# Reshaping a minibinder's interface with a CENP-V/GFA domain protein

The target was a CENP-V/GFA domain-containing protein, possibly a single domain of it. Its site combined strands, loops and short helices, with nonpolar side chains lying alongside polar and charged ones.

Target sequence: MTLYQGKCFCGTVELEADGEPEAMGYCHCSSCRSWSAGPVNAFTLWKPSNVRVTKGAEAIGTYHKTDMSHRKYCTKCGGHLMTDHPPLGMIDVYAATIPTLKFTPGVHVNYAESVLPIKDGLPKLKDFPAEFGGSGEMMPE

Starting design, a 63-residue minibinder: QTPAEKRAQDARDREDIRIAKRRLKAARAYLANPKSDDDRRDALMFIMILERYIRKLQRRLAQ

The two are predicted to dock like this:
């Protein structure tokens, strides 16, 4: 059993992620960059049963820009923690929030919106695979 | 892994597949009239994740 520890910037909120994430990757969309204030979002996806808030749940704020993504942060320090995706039934825990998890991403999505080229040899999708309604187009790194 | 543990895992995997297929159907239906570009991108990401997840569990059940 592998247990990963995470916390917000000030330490008021703590969480645990248990086992293995269902997916890891990078999203370059402008929405992710605007929320994170960073050049890319490094996501890890988990079943909700594998993620527990262990301290400071009362200090968690939630922002609902969309029906699909409920962004959660610490109200004391502003530290971003995770995004709950109710229609997906999974939680995106930001990779930096659980630093003890080795981040081994498999793909870049929405790379057409990227502002920082990352030459790591991973697939660079313009948007999403064609079978899911994206272009299916790969981009150079 | 004992036979009892295998049967319990298979039962969990079958239930998880059933739930994931229901979510997949809903995400595909949502694409017909998404409320925003952000919601459209989320729905597409959800479809990709759910399809890969279902395939993973189906392979595990076949072992």
């Amino acid at each position: 059993m592998t247990l990963y520890q995470g916390k917000c910037f000030c330490g008021t909120v703590e969480l645990e992620a248990d086992g293995e994430p269902e997916a890891m990757g990078y999203c370059h969309c402008s929405s992710c960059r605007s929320w994170s204030a960073g050049p890319v979002n490094a996501f890890t996806l988990w079943k909700p049963s594998n993620v527990r808030v262990t301290k400071g749940a009362e200090a968690i704020g939630t922002y609902h820009k969309t029906d699909m993504s409920h962004r959660k942060y610490c109200t004391k320090c502003g530290g971003h923690l995770m995004t709950d995706h109710p229609p997906l039934g999974m939680i995106d825990v930001y990779a930096a929030t659980i630093p003890t998890l080795k981040f081994t991403p498999g793909v870049h999505v929405n790379y057409a919106e990227s502002v920082l080229p990352i030459k790591d040899g991973l697939p660079k999708l313009k948007d999403f695979p064609a079978e899911f309604g994206g272009s299916g187009e790969m981009m150079p790194e | 892994q004992t036979p009892a543990e295998k049967r319990a895992q298979d039962a969990r995997d079958r239930e998880d597949i059933r739930i994931a297929k229901r979510r997949l159907k809903a995400a595909r239906a949502y694409l017909a009239n998404p409320k925003s570009d952000d919601d459209r991108r989320d729905a597409l990401m959800f479809i990709m994740i759910l399809e890969r997840y279902i395939r993973k569990l189906q392979r595990r059940l076949a072992q």

The binder engaged the site mainly through its second helix, with some help from the first helix and the connecting loop. Structures and outcomes were computed rather than measured, with each mutation's effect deduced from how a model scored the predicted interface. Every trial began from the best design so far, called the reference, and was compared with it. All mutations were in the binder.

## Trial 1: p.Ala43Leu + p.Leu50Met

In the second helix, binder Ala43 grazed target Met68, and binder Leu50 rested against target Leu88. The variant was far inferior by the score, and the starting design remained the reference. The binder could not be placed reliably, leaving the cause unclear.

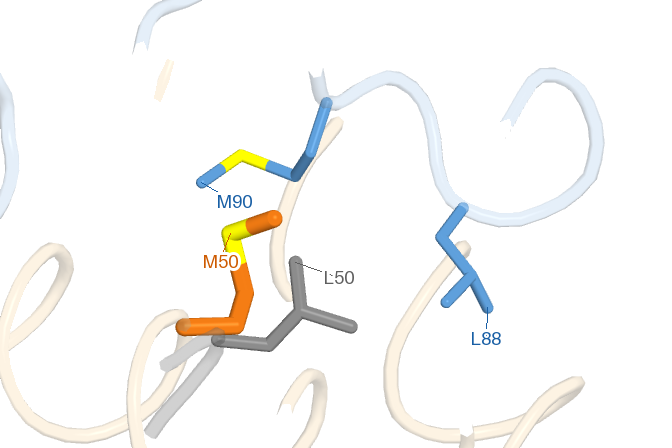
Close-up of p.Leu50Met, with the old side chain gray, the new one orange, and target Leu88 and Met90 blue. Dashes in these pictures mark polar contacts in a single prediction; the text goes by what most predictions agree on, which may be fewer bonds.

## Trial 2: p.Glu51Ser

Binder Glu51, in the second helix, lay against target Phe132. Serine was superior by the score, and this design became the reference. Ser51 kept the contact, while binder Arg41 gained a hydrogen bond to target Ser31. Removing a negative charge near an aromatic ring and the acidic target Glu131 may have helped.

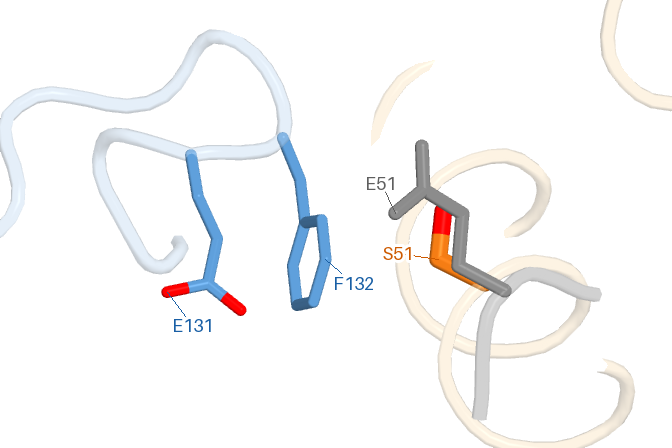
The p.Glu51Ser mutation beside target Glu131 and Phe132.

## Trial 3: p.Tyr53Met

Farther along that helix, binder Tyr53 met target Glu22 and Met90. Methionine was inferior by the score and was dropped. It reached both partners, but binder Ile49 lost target Leu88 and Met90 while gaining Ala23. The rigid ring may have supported the neighboring packing better than a flexible chain.

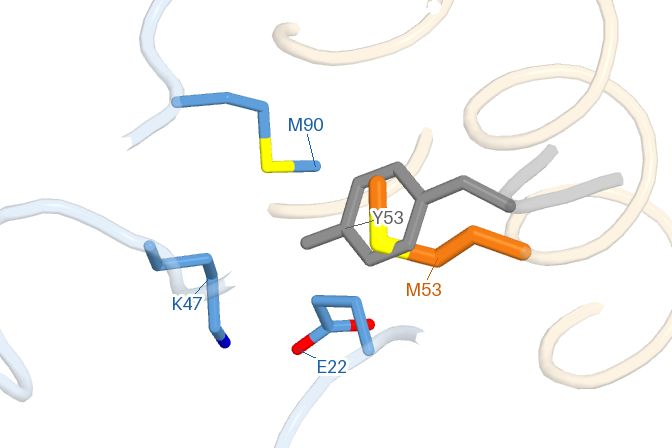
The p.Tyr53Met mutation with target Glu22, Lys47 and Met90.

## Trial 4: p.Arg41Gly + p.Arg52Asn

Early in the second helix, binder Arg41 touched target Cys29, hydrogen-bonded to Ser31 and formed a salt bridge with Glu113. Binder Arg52 only brushed target Phe132. By the score, the pair was far inferior, and the reference stood. No dependable arrangement emerged. Losing Arg41's polar bonds and introducing helix-weakening glycine were plausible causes, though the mutations were not separated.

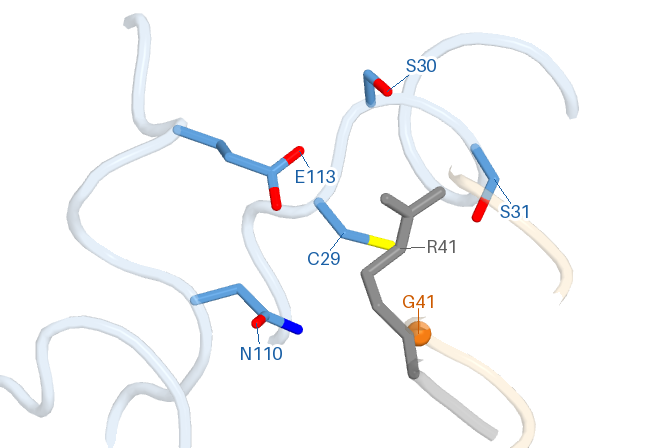
The p.Arg41Gly mutation near target Cys29, Ser31 and Glu113.

## Trial 5: p.Arg52Met + p.Lys56His

Late in the second helix, binder Arg52 made marginal contact with target Phe132, and binder Lys56 paired with target Glu22. This variant proved far inferior by the score and was discarded. Its placement was uncertain. Removing positive charge may have cost the salt bridge, but either mutation could have been responsible.

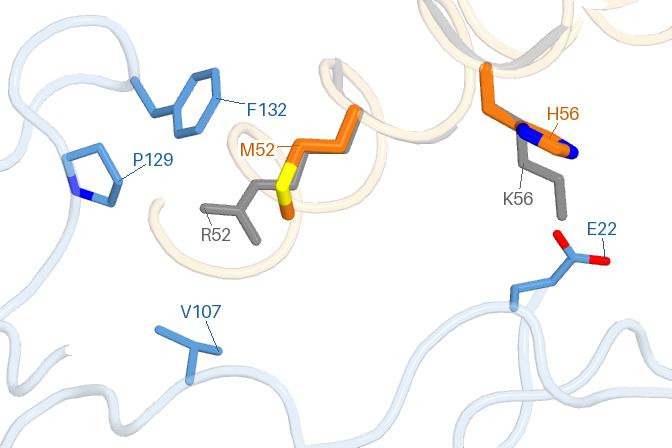
The p.Arg52Met + p.Lys56His variant laid onto the earlier design's pose, with target Glu22, Pro129 and Phe132.

## Trial 6: p.Asp42His + p.Met45Phe

Binder Asp42 contacted target Met68 and hydrogen-bonded to Ser69; a helical turn away, binder Met45 leaned on target Phe128. Together the mutations were far inferior by the score, so the reference was unchanged. Without a trustworthy model of the complex, this trial alone could not show which larger side chain caused trouble.

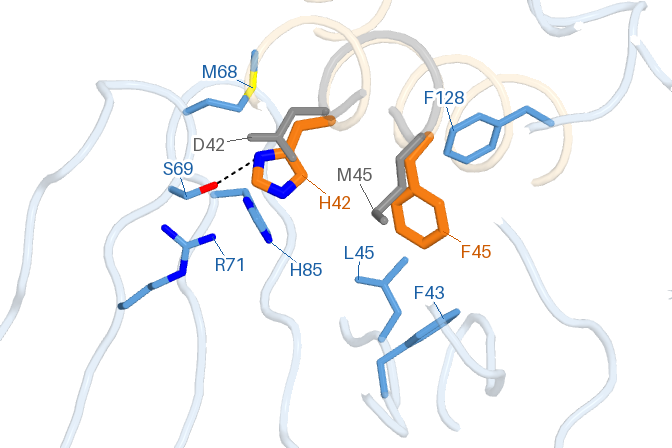
The p.Asp42His + p.Met45Phe mutations among target Phe43, Leu45, Met68, Ser69 and Phe128.

## Trial 7: p.Arg41Met + p.Asp42Pro

Binder Arg41 made polar bonds to target Ser31 and Glu113, as binder Asp42 did to target Ser69. The result was far inferior by the score and was not kept. Binder Met41 settled on target Val109 and Phe128, and binder Pro42 on target His85. Neither side chain could supply the former bonds, and proline may also have strained the helix.

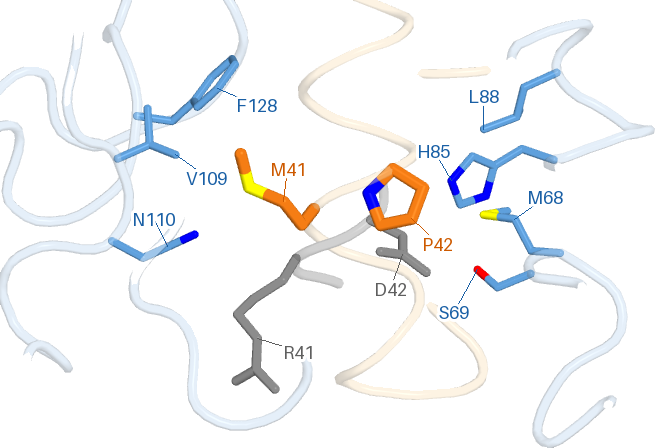
The p.Arg41Met + p.Asp42Pro mutations with target His85, Val109 and Phe128.

## Trial 8: p.Arg41Met

Here binder Arg41, the partner of target Cys29, Ser31 and Glu113, was replaced alone. The design was far inferior by the score and was set aside. No reliable pose was found. The mutation was thus harmful even without proline, probably because methionine offers length but lacks arginine's charge and hydrogen-bond donors.

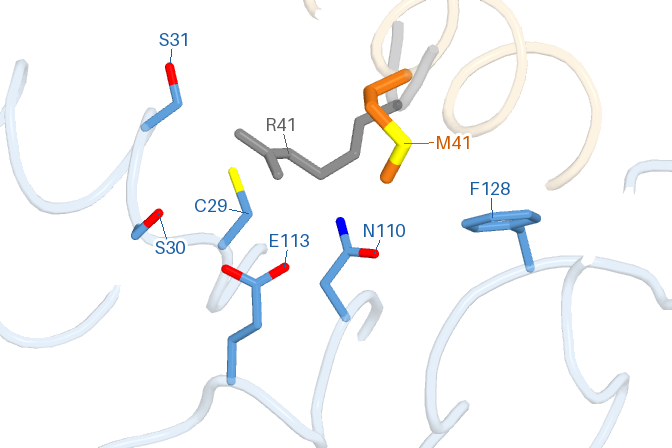
The p.Arg41Met mutation beside target Cys29, Ser31 and Glu113.

## Trial 9: p.Tyr53Arg

Arginine replaced binder Tyr53, which lay against target Glu22 and Met90. It was far inferior by the score, and tyrosine stayed. The binder's position became doubtful. Taken with the methionine result, this suggested that an aromatic ring mattered here, even with an acidic partner available for a positive charge.

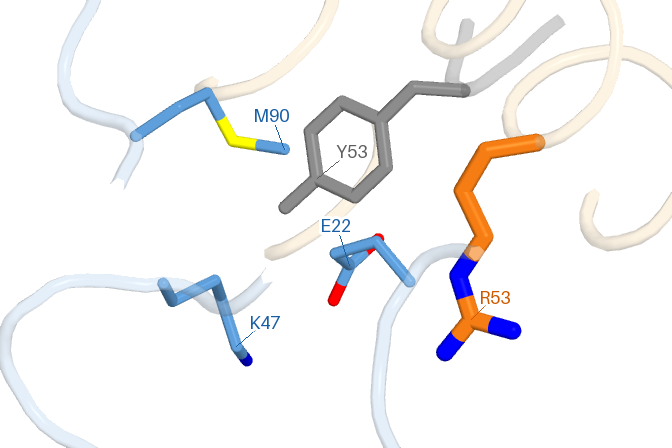
The p.Tyr53Arg mutation near target Glu22, Lys47 and Met90.

## Trial 10: p.Leu50Val

Binder Leu50, in contact with target Leu88, was shortened to valine. By the score this was far inferior, and leucine was retained. The prediction gave no credible contacts. Valine has less reach and branches next to the backbone, which suits helices poorly; either property might explain the loss.

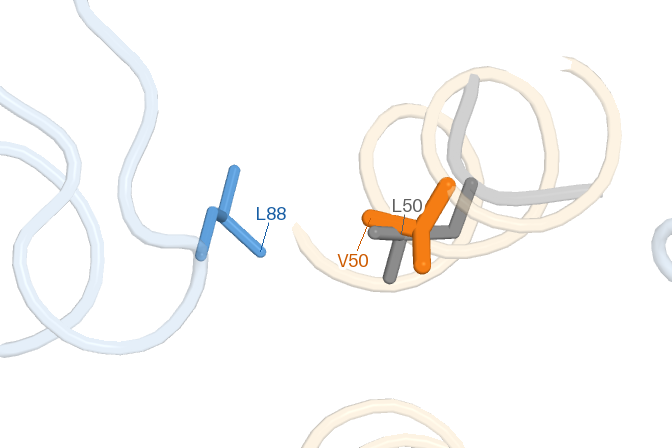
The p.Leu50Val mutation beside target Leu88.

## Trial 11: p.Leu44Asn

Binder Leu44, in the second helix, sat against target Phe128 and Gly133. Asparagine was inferior by the score and was not adopted. It kept Phe128 but lost Gly133, although binder Asp42 gained a hydrogen bond to target Thr66. A polar amide probably matched this nonpolar patch less well.

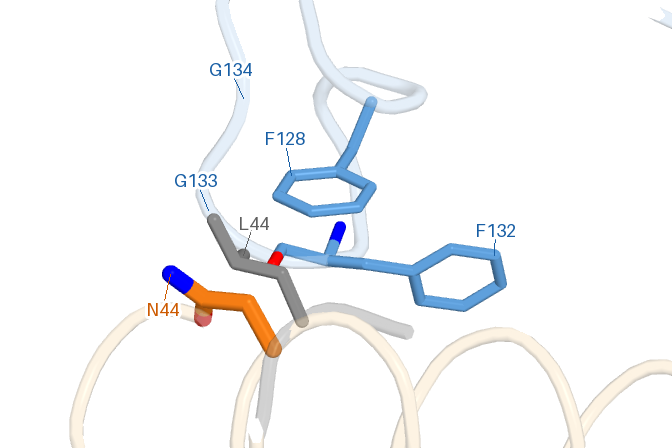
The p.Leu44Asn mutation with target Phe128, Phe132 and Gly133.

## Trial 12: p.Arg41Tyr

Tyrosine took the place of binder Arg41, which bonded to target Ser31 and Glu113. The variant came out far inferior by the score, leaving the reference in place. Its pose was unresolved. Like methionine, tyrosine cannot form the salt bridge, strengthening the inference that arginine's charged tip mattered.

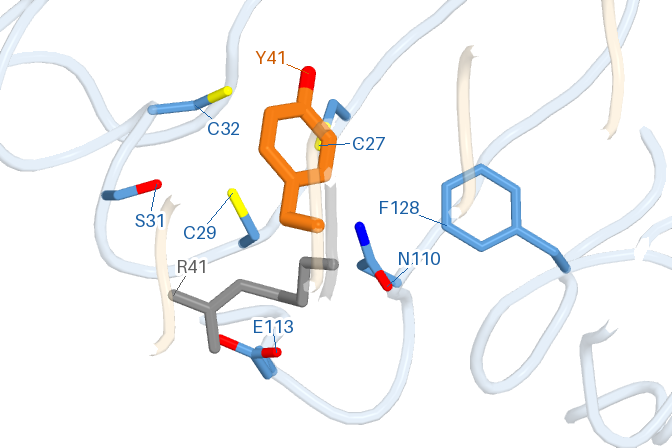
The p.Arg41Tyr mutation among target Cys29, Ser31, Asn110 and Glu113.

## Trial 13: p.Met45Phe

Binder Met45, which touched target Phe128, was now changed alone. Phenylalanine was superior by the score and joined Ser51 in the reference. The ring kept target Phe128 and also reached Phe43 and Leu45 on a target strand, apparently filling a hydrophobic hollow more fully. The loss in trial 6 therefore pointed to p.Asp42His, alone or in combination.

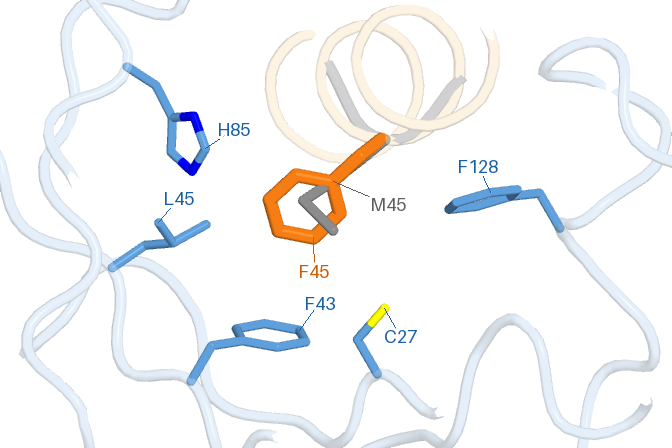
The p.Met45Phe mutation with target Phe43, Leu45 and Phe128.

## Trial 14: p.Leu44Trp

Binder Leu44, resting on target Phe128 and Gly133, was enlarged to tryptophan. The design was far inferior by the score and was rejected. Tryptophan added target Asp127 and Gly134, plus a hydrogen bond to the Gly133 backbone. However, the binder's first helix lost contacts with target Lys47, Leu88 and Met68, and binder Lys56 approached the like-charged target Lys47. Local gains seemed to come at the expense of the wider fit.

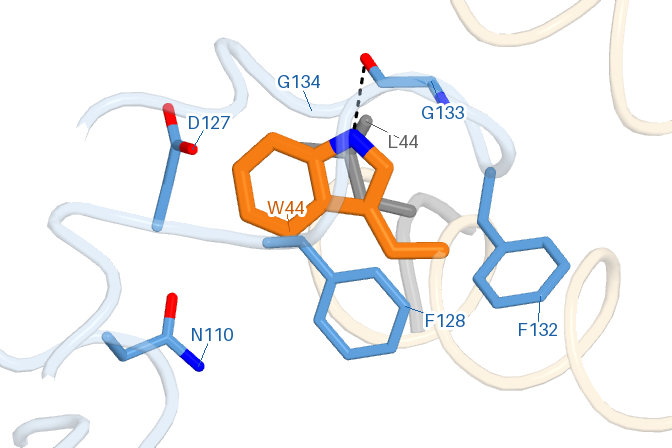
The p.Leu44Trp mutation beside target Asp127, Phe128, Gly133 and Gly134.

## Trial 15: p.Met48Gly

Midway along the second helix, binder Met48 nestled among target Val109, Phe128, Pro129 and Phe132. Glycine was far inferior by the score, so methionine remained. Only a faint contact with target Pro129 survived at this position, and the binder shifted. The mutation likely left a cavity and loosened the helix.

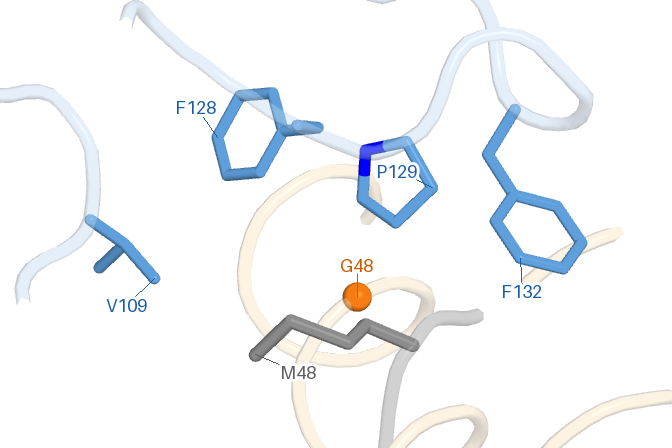
The p.Met48Gly mutation among target Val109, Phe128, Pro129 and Phe132.

## Trial 16: p.Ile47Tyr

The adjacent binder residue, Ile47, pressed against target Phe132. By the score, tyrosine was far inferior and was not carried forward. It added target Pro129, but the pose moved: binder Arg41 lost its hydrogen bond to target Ser31, and binder Leu44 left target Gly133. The ring may have been too bulky for the original seating.

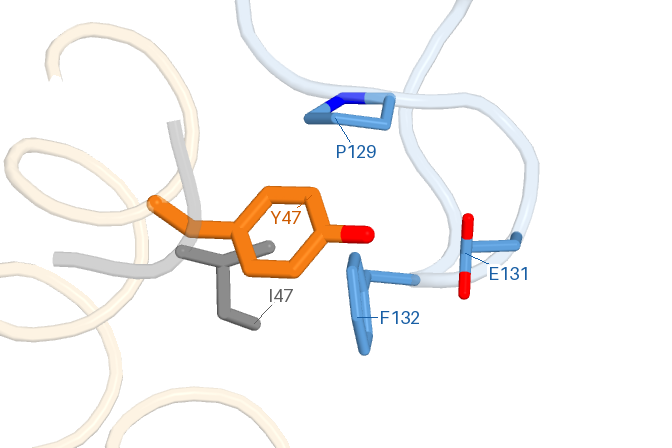
The p.Ile47Tyr mutation near target Pro129, Glu131 and Phe132.

## Trial 17: p.Phe45Tyr

A hydroxyl was added to binder Phe45, which contacted target Phe43, Leu45 and Phe128. The variant was comparable by the score, and the reference kept phenylalanine. Tyrosine preserved those contacts and hydrogen-bonded to target Asp92, while binder Asp16 lost its salt bridge to target Lys47. That loss, or the cost of burying a hydroxyl, may have offset the new bond.

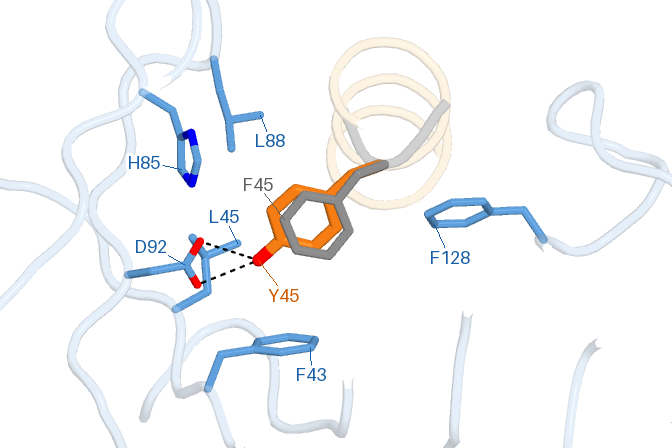
The p.Phe45Tyr mutation with target Phe43, Leu45, Asp92 and Phe128.

## Trial 18: p.Tyr30Arg + p.Asp42Asn

Binder Tyr30, in the first helix, and Asp42, in the second, both touched target Met68; the aspartate also hydrogen-bonded to target Ser69. The pair was superior by the score and entered the reference. Both new residues kept Met68, and Arg30 formed a salt bridge with target Asp67. The Ser69 bond disappeared, and binder Asp39 came near the like-charged target Asp67. A better overall charge match to this loop was plausible, but neither mutation could be credited alone.

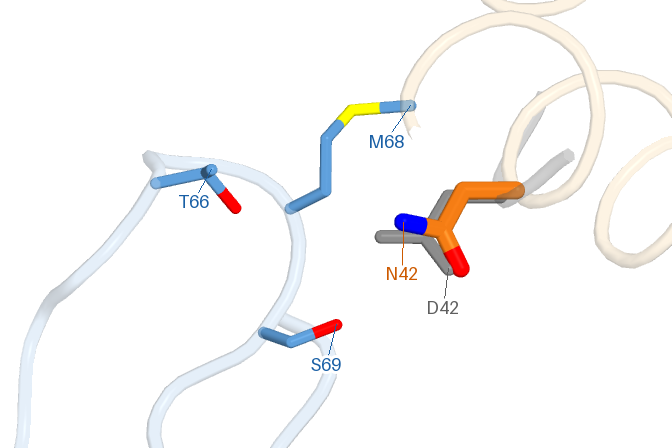
The p.Asp42Asn mutation beside target Thr66, Met68 and Ser69.

## Trial 19: p.Ile49Val

Binder Ile49, in the second helix, lay against target Leu45, Leu88 and Met90. Valine was about equal by the score, so isoleucine stayed. The smaller residue reached the same partners, suggesting that the extra carbon contributed little.

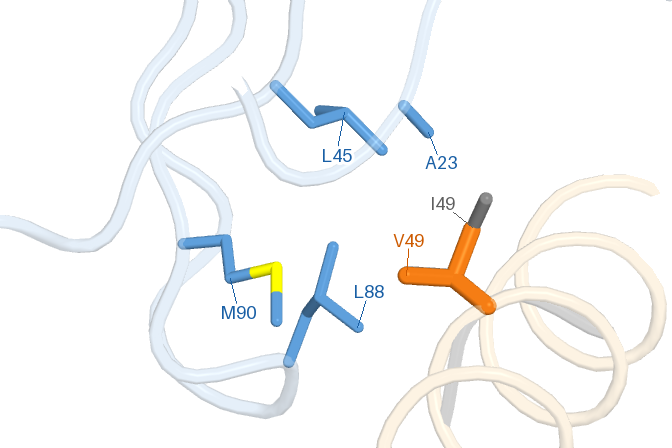
The p.Ile49Val mutation with target Leu45, Leu88 and Met90.

## The resulting design and the target's preferences

The best design carried p.Tyr30Arg + p.Asp42Asn + p.Met45Phe + p.Glu51Ser. It was far superior to the start by the score, and its interface was predicted with confidence, although real binding remained untested.

Final sequence: QTPAEKRAQDARDREDIRIAKRRLKAARARLANPKSDDDRRNALFFIMILSRYIRKLQRRLAQ

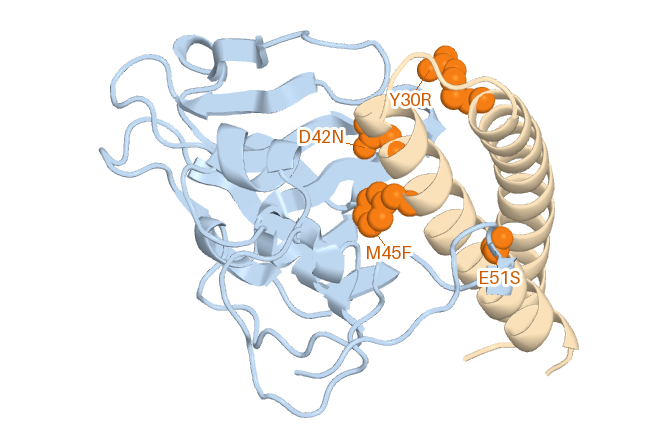
The whole final complex, with the target pale blue, the binder pale orange, and side chains differing from the start as orange spheres.

The predictions favored a closely fitted hydrophobic face on the binder's second helix. At its center were phenylalanine or tyrosine at position 45, reaching target Phe43, Leu45 and Phe128, and methionine at 48, lying among target Val109, Phe128, Pro129 and Phe132. Around them, the preferred binder residues were leucine at 44 and 50, isoleucine at 47, isoleucine or valine at 49, and tyrosine at 53.

Among polar binder positions, the predictions most clearly favored arginine at 41, facing target Ser31 and Glu113. They also preferred small, neutral serine to glutamate at 51, and Arg30 together with Asn42 beside target Asp67 and Met68. Binder Asp16, Arg55 and Lys56 retained salt bridges to target Lys47, Glu131 and Glu22, respectively, though none was tested alone.

In the binder, the predictions argued against removing the charge at 41, placing bulky rings at 44 or 47, making 44 polar, trimming 48 or 50, and exchanging the ring at 53 for a flexible chain. Added bulk was favored where it appeared to fill available space while preserving the surrounding contacts.